# Changing a minibinder against a Penicillium transposable element protein

The target is a transposable element protein from Penicillium, possibly a single domain of it.

Target sequence: MKLILSHHHHTSITMPSTQLTQVPQSVLDLSGDLEELVYTKAAIGIYDRTMLAIVNPTTTPMELNLHHGSWLQAKSKVASLHRSIVADFNRLPRQMKRTFVRANRLTLSEHGFRPSADNLEITRPGSRRAIALL

Starting binder, 78 residues: MSKEEVREELKEIFEEAKERISRRAERRIEELEELKREVRKEGDDEEYEFLDQLVIYIIERVDRRIDRLDELFEKIMR

Predicted starting complex, target first:
């Protein structure tokens, strides 16, 4: 199934990739990492639920090991993405930091990132600072 | 539980995940469109153009994610 949003078909034109890169690559990389985090967490949830559905008399030890390995890789990737997102955010120009927080507020909040009041810092999930703000 | 029953339960899980991703993407794009209107009122044409291109980028990334979930389903069911 492919997501097609009706109100964006008329404003979305097929553009050569060179025209679409007016946004600094660092912002696209950071936005892509945030979208990758969303996917990776969804995959973890799927691995959690499918472990219960997969376990049956015909499931081989290799199938279970591959599933568990994929789960472990996804968990490790989440931790790496948390760090990469904060590090890449810190390297953004000041004006872009504010714009990035405004553009990604829902996703940041739902995944446990907390922007500072001036939108010049974000804290990753599970940090001492993020826990204190709860 | 038969293999066919497992496949059907996994299919439901994947369809729920894809629906959740789609609904979330739609909400995010609506929020970005509201932000574009606010930025237009502020007179910041550079930020407006950035947000417009970001919406296109997000749509493409979400479609890719849905394709990746379909691929994952088939990989697990092999």
């Amino acid at each position: 199934m492919k997501l097609i949003l009706s109100h964006h078909h008329h404003t979305s034109i097929t553009m050569p990739s060179t025209q679409l890169t007016q946004v600094p690559q660092s912002v696209l990389d950071l936005s892509g990492d945030l979208e990758e985090l969303v996917y990776t967490k969804a995959a973890i949830g799927i691995y959690d639920r499918t472990m219960l559905a997969i376990v049956n008399p015909t499931t081989t030890p290799m199938e279970l090991n591959l599933h568990h390995g994929s789960w472990l890789q996804a968990k490790s990737k989440v931790a790496s993405l948390h760090r990469s997102i904060v590090a890449d955010f810190n390297r953004l120009p000041r004006q872009m930091k504010r714009t990035f927080v405004r553009a990604n507020r829902l996703t940041l909040s739902e995944h446990g990132f907390r922007p500072s009041a001036d939108n010049l810092e974000i804290t990753r999930p599970g940090s001492r600072r993020a826990i204190a703000l709860l | 539980m038969s293999k066919e029953e497992v496949r059907e339960e996994l299919k439901e899980i994947f369809e729920e995940a894809k629906e959740r991703i789609s609904r979330r993407a739609e909400r995010r794009i609506e929020e970005l469109e509201e932000l574009k209107r606010e930025v237009r009122k502020e007179g910041d044409d550079e930020e407006y153009e950035f947000l417009d291109q970001l919406v296109i980028y997000i749509i493409e990334r979400v479609d890719r994610r849905i394709d990746r979930l379909d691929e994952l389903f088939e990989k697990i069911m092999r």

Every structure and binding effect described here was computed, and however plausible, none was measured.

## Trial 1: p.Leu35Gln + p.Leu69Tyr

The starting design served as the first reference. Leu35, on the binder's first helix, lay against target Arg102 and Ala103, while Leu69, on its second, met target Tyr39.

Computed binding went down, and the reference stayed. The complex could not be placed reliably, so no new contacts could be read and neither change could be singled out.

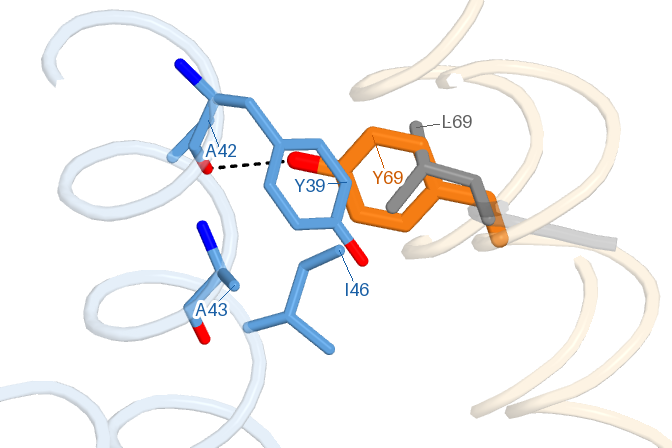
Binder change p.Leu69Tyr near target Tyr39, Ala42, Ala43 and Ile46, with the old side chain gray, the new one orange and the target's residues blue. These views use one predicted model apiece and draw its polar contacts as dashes; the text goes by what most predictions agree on, which may be fewer bonds.

## Trial 2: p.Arg65His

Binder Arg65, on the second helix, formed a salt bridge with target Glu35 and leaned on target Val38 and Tyr39.

Computed binding rose sharply, making this the new reference. His65 hydrogen-bonded to the backbone of target Glu35 and nestled against that residue and Tyr39. A shorter, largely neutral side chain able to bond to the backbone apparently suited this spot better than a long, charged one.

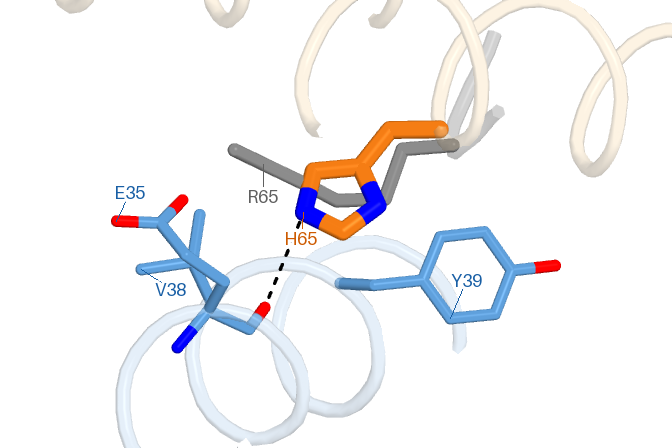
Change p.Arg65His beside target Glu35, Val38 and Tyr39.

## Trial 3: p.Leu32Val

Leu32, on the binder's first helix, rested on target Ala103.

Computed binding held level, and leucine was retained. The shorter valine only grazed the alanine, but binder Leu35 regained contact with it, perhaps compensating.

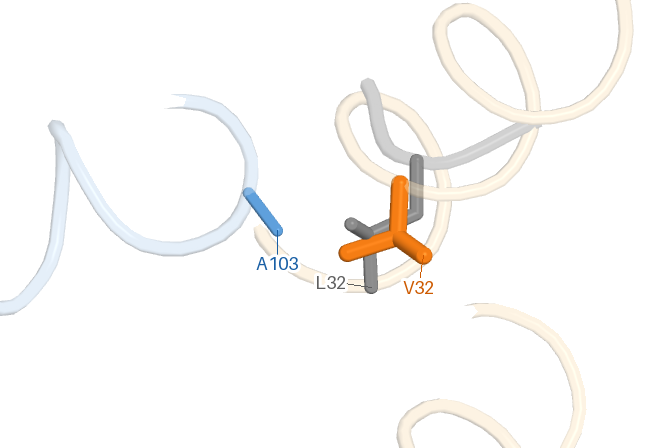
Change p.Leu32Val opposite target Ala103.

## Trial 4: p.Val6Leu + p.Arg28Lys

On the binder's first helix, Val6 scarcely reached target Ala53. Arg28 paired with target Glu35 and hydrogen-bonded to target Asn104 and Thr107.

Computed binding went up, and both changes entered the reference. Leu6 now sat against the alanine. Lys28 kept the bond to Asn104 and added one to the backbone of target Ala103, while binder Arg24 switched its salt bridge from target Glu110 to Glu35. Longer hydrophobic reach, rearranged polar contacts or both could have been responsible.

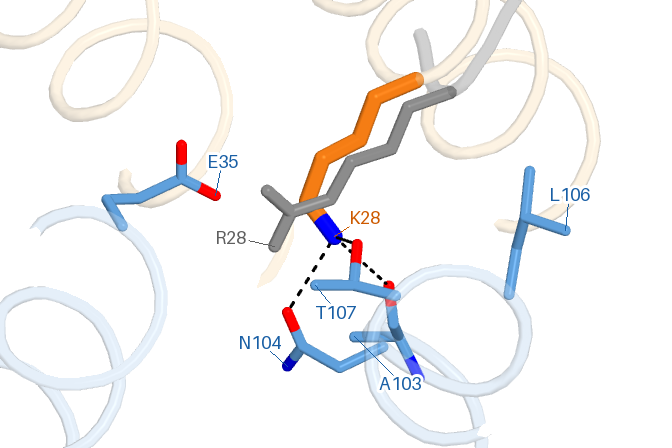
Change p.Arg28Lys among target Glu35, Ala103, Asn104, Leu106 and Thr107.

## Trial 5: p.Arg24Glu + p.Leu54Phe

Besides bridging to target Glu35, binder Arg24 touched target Val38 and hydrogen-bonded to Thr107. Binder Leu54, on the second helix, only brushed target Ser31 and Ala103.

The pair raised computed binding and became part of the reference. Phe54 lay against target Ser31, Ala103 and Asn104, plausibly filling space that leucine had left. Glu24 met target Glu110 and hydrogen-bonded to His111, and binder Lys28 took over the bridge to target Glu35. The credit could not be divided between the changes.

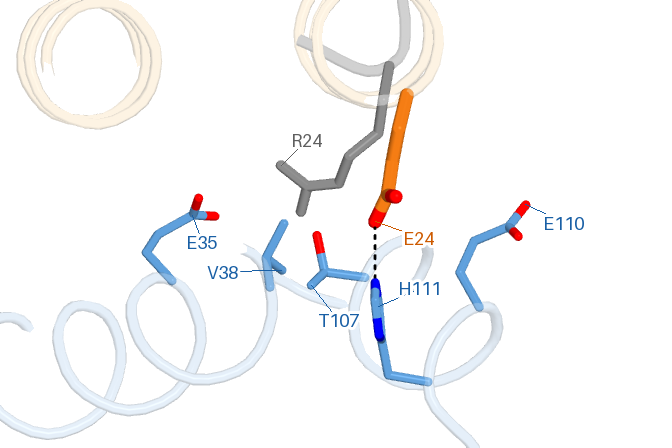
Change p.Arg24Glu with target Glu35, Val38, Thr107, Glu110 and His111.

## Trial 6: p.Tyr57Val

Binder Tyr57, on the second helix, touched target Leu28 and hydrogen-bonded to the backbone at Leu28 and Gly32.

Computed binding hardly moved, so tyrosine stayed. Valine gave up those bonds but contacted target Leu20 as well as Leu28, suggesting that nonpolar contact was enough here.

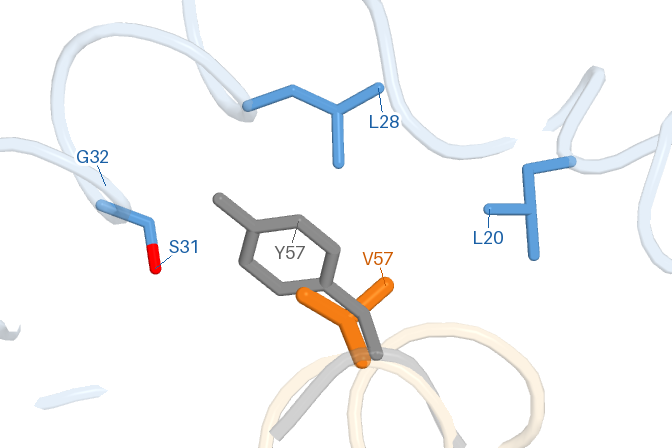
Change p.Tyr57Val near target Leu20, Leu28, Ser31 and Gly32.

## Trial 7: p.Tyr57Phe + p.Leu69Phe

This trial removed the hydroxyl of binder Tyr57, which bonded to the target's backbone, and enlarged binder Leu69, the neighbor of target Tyr39.

Computed binding was much the same, and neither change was kept. Phe57 covered target Leu28, Ser31 and Gly32, again suggesting a dispensable hydroxyl. Phe69 spread across target Tyr39, Ala42 and Ile46, so an aromatic ring could fit there, though the pair brought no net gain.

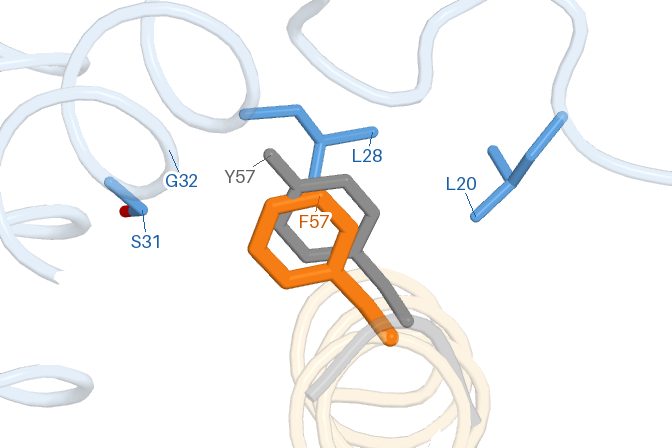
Change p.Tyr57Phe facing target Leu20, Leu28, Ser31 and Gly32.

## Trial 8: p.Asp67Asn + p.Leu69Lys

On the binder's second helix, Asp67 formed a salt bridge with target Lys2, and Leu69 still lay against target Tyr39.

Computed binding fell steeply, and the pair was discarded. Asn67 had no lasting partner, Lys69 touched target Ile46, and binder Ala17 and Ile21 lost their contacts with target Ile46 and Ala42. Putting a charge on this hydrophobic patch may have been costly, as may breaking the salt bridge; the trial did not separate them.

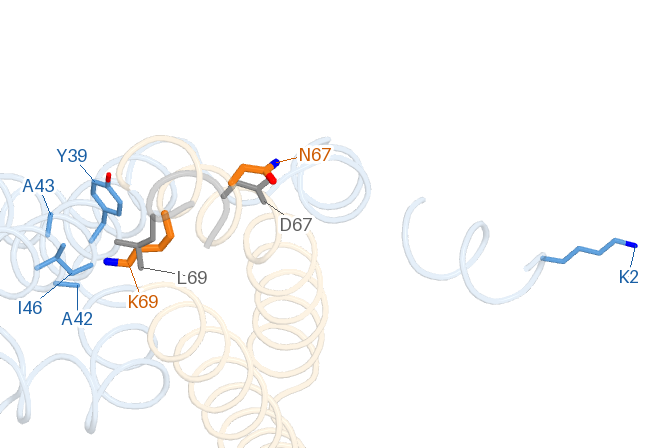
Changes p.Asp67Asn + p.Leu69Lys with target Lys2, Tyr39, Ala42, Ala43 and Ile46.

## Trial 9: p.Ile21Leu

Ile21, on the binder's first helix, sat against target Ala42.

Computed binding was essentially unchanged, as was the reference. Leucine made the same contact, so the branching of the side chain seemed unimportant.

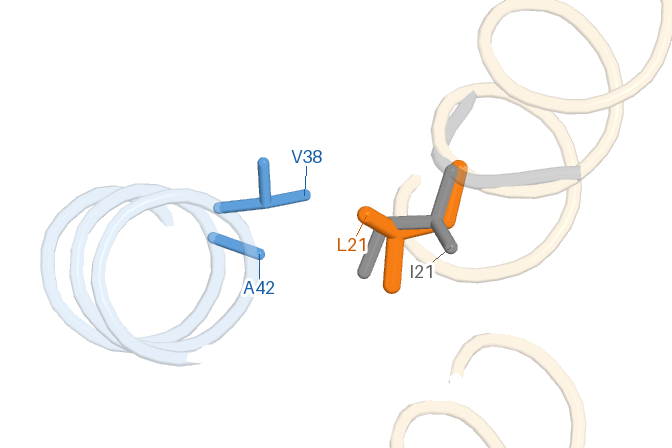
Change p.Ile21Leu beside target Val38 and Ala42.

## Trial 10: p.Ile58Thr + p.Arg61Lys

Ile58 and Arg61, on the binder's second helix, both touched target Glu35. The arginine also met target Gly32 and hydrogen-bonded to its backbone.

With computed binding about even, the reference stood. Thr58 made no steady contact, and Lys61 kept only Glu35. The lost contacts were perhaps minor, or offset as binder Phe54 and Tyr57 reached target Val27 and Ser31.

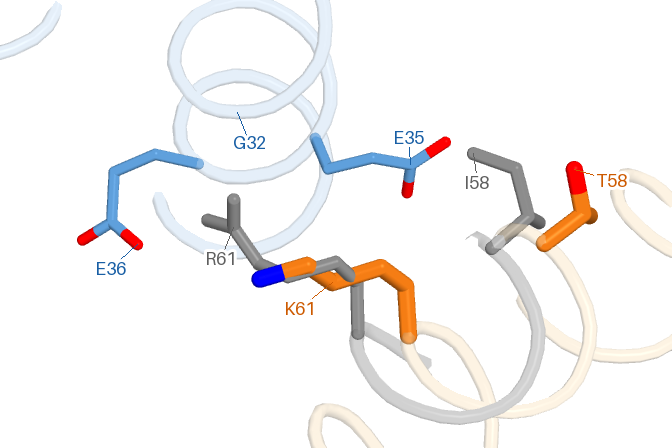
Changes p.Ile58Thr + p.Arg61Lys near target Gly32, Glu35 and Glu36.

## Trial 11: p.Leu69Val

Binder Leu69, in contact with target Tyr39, was now changed on its own.

Computed binding went neither up nor down appreciably, and leucine remained. Valine touched target Ile46 instead. Together with the phenylalanine result, this suggested that the patch accepted nonpolar side chains of quite different sizes.

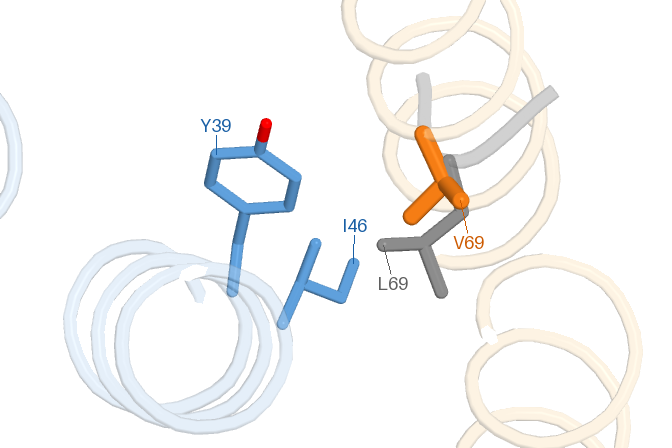
Change p.Leu69Val near target Tyr39 and Ile46.

## Trial 12: p.Ile21Leu + p.Gln53Gly

Binder Ile21 contacted target Ala42, and Gln53, on the binder's second helix, lay against Leu20 in a target loop.

Computed binding stayed close to the reference, which was kept. Leu21 preserved the alanine contact, while Gly53 had no regular partner. Since p.Ile21Leu alone had been neutral, the glutamine probably contributed little.

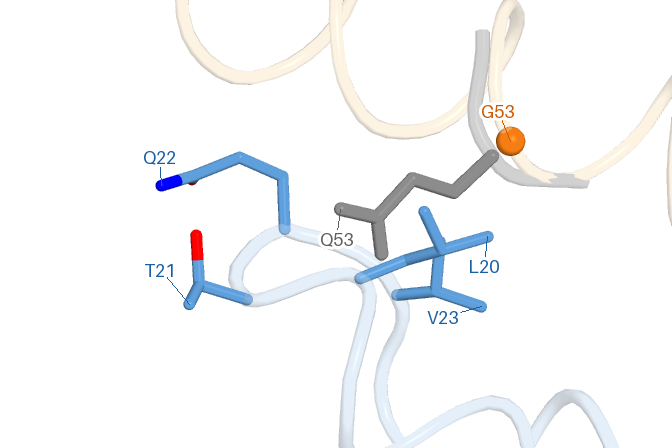
Change p.Gln53Gly beside target Leu20, Thr21, Gln22 and Val23.

## Trial 13: p.His65Asn

Binder His65 hydrogen-bonded to both the backbone and the side chain of target Glu35, and rested against it and Tyr39.

No real shift in computed binding followed, and histidine was retained. Asn65 kept the backbone bond and the tyrosine contact. This supported the idea that the earlier gain over arginine came from a compact polar group reaching the backbone, with no need for a ring.

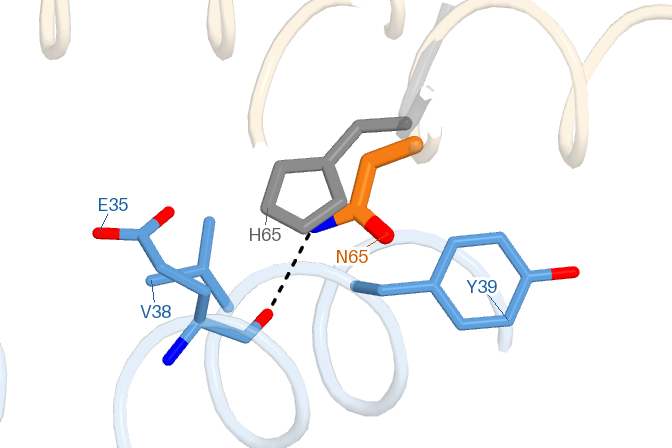
Change p.His65Asn with target Glu35, Val38 and Tyr39.

## Trial 14: p.Ile58Tyr + p.Ile76Tyr

Binder Ile58 touched target Glu35. Ile76, near the binder's C-terminus, only skimmed target Ile46, Thr50 and Ile54.

Computed binding remained about where it was, and the tyrosines were not adopted. Tyr58 still met Glu35, while Tyr76 lay against target Thr50, Ile54 and His67, hydrogen-bonding to the threonine and histidine. Losses elsewhere, including binder Leu72's contact with target Ile46, may have canceled any benefit.

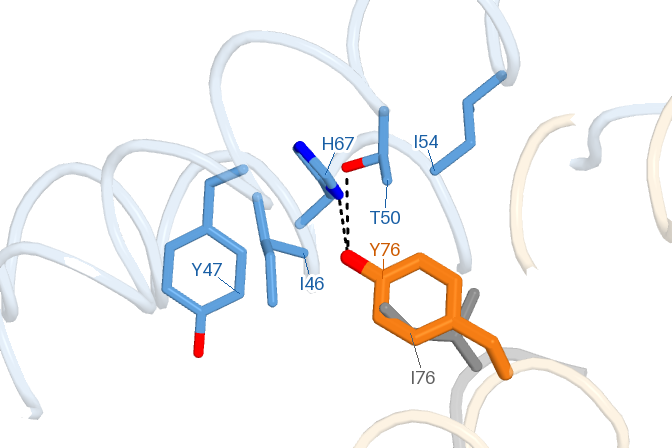
Change p.Ile76Tyr among target Ile46, Tyr47, Thr50, Ile54 and His67.

## Trial 15: p.Arg27Tyr + p.Glu47Val

Binder Arg27, on the first helix, formed a salt bridge with target Glu110, and binder Glu47, on the second, formed one with target Arg102.

The pair left computed binding roughly unaltered and was not carried forward. Tyr27 and Val47 made only glancing contact with target Leu106 and Thr99, respectively. Binder Glu38 paired with target Arg102 instead, which may have helped; salt bridges exposed to water also often contribute little.

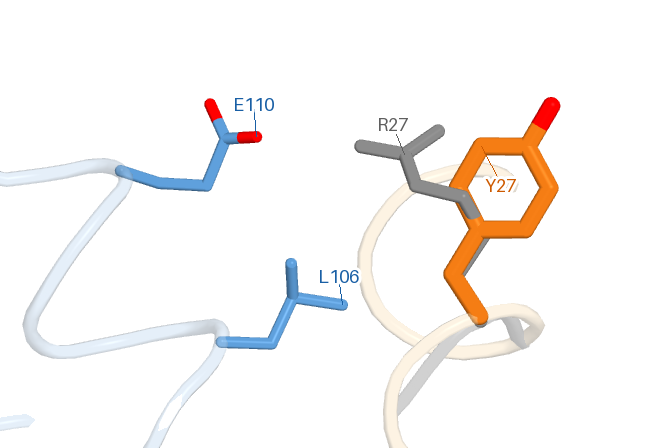
Change p.Arg27Tyr near target Leu106 and Glu110.

## Trial 16: p.Gln53Gly + p.Glu60Lys

On the binder's second helix, Gln53 touched target Leu20, whereas Glu60 had no consistent contact with the target.

Computed binding showed no clear difference, and the reference held. Neither new residue engaged the target steadily, consistent with both positions mattering little to the interface.

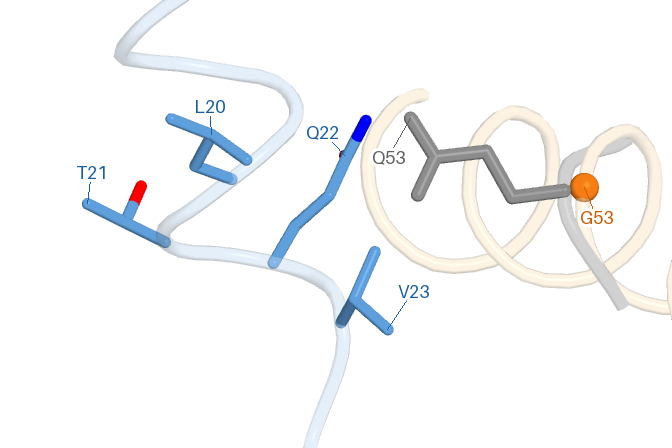
Change p.Gln53Gly next to target Leu20, Thr21, Gln22 and Val23.

## What the target wants from a binder

The best design came from trial 5 and carried p.Val6Leu + p.Arg24Glu + p.Arg28Lys + p.Leu54Phe + p.Arg65His. Its computed binding was far above that of the start, with a confidently modelled interface.

Final binder: MSKEELREELKEIFEEAKERISREAERKIEELEELKREVRKEGDDEEYEFLDQFVIYIIERVDRHIDRLDELFEKIMR

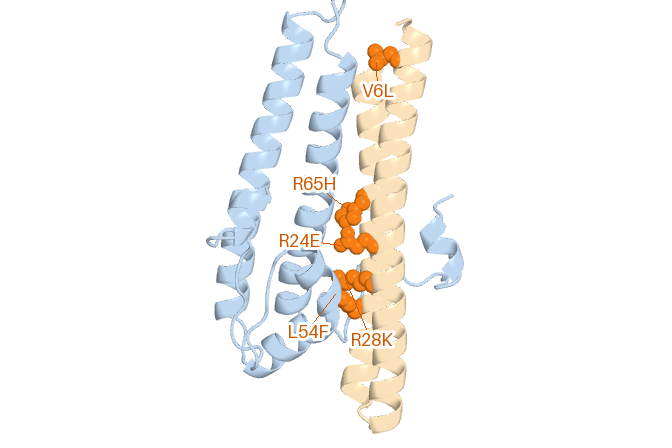
The final complex, with the target pale blue, the binder pale orange and side chains that differ from the start as orange spheres.

The predictions most clearly favored a compact polar residue, histidine or asparagine rather than arginine, at binder position 65, bonding to the backbone of target Glu35. They also favored two pairs whose members were never tested separately. One was binder Leu6 against target Ala53, with Lys28 near target Glu35 and Asn104. The other was binder Glu24 by target His111, with the larger Phe54 over target Ser31, Ala103 and Asn104.

Nonpolar side chains supplied much of the remaining modelled interface. Binder Leu10, Phe14, Ala17, Ile21, Leu69 and Leu72 lined the target helix running through Tyr39, Ala42, Ile46 and Thr50, and binder Phe50 covered target Val23, Val27 and Thr99. Of these, only positions 21 and 69 were varied, and both accepted other hydrophobic residues. Binder positions 53, 57 and 58 were also tolerant, and extra contacts at 76 brought no evident reward.

The predictions argued most strongly against putting lysine at binder position 69 while removing Asp67's bridge to target Lys2, and also against combining Gln35 with Tyr69 in the binder. The cautious course they suggested was to keep binder positions 35 and 69 nonpolar and 67 acidic.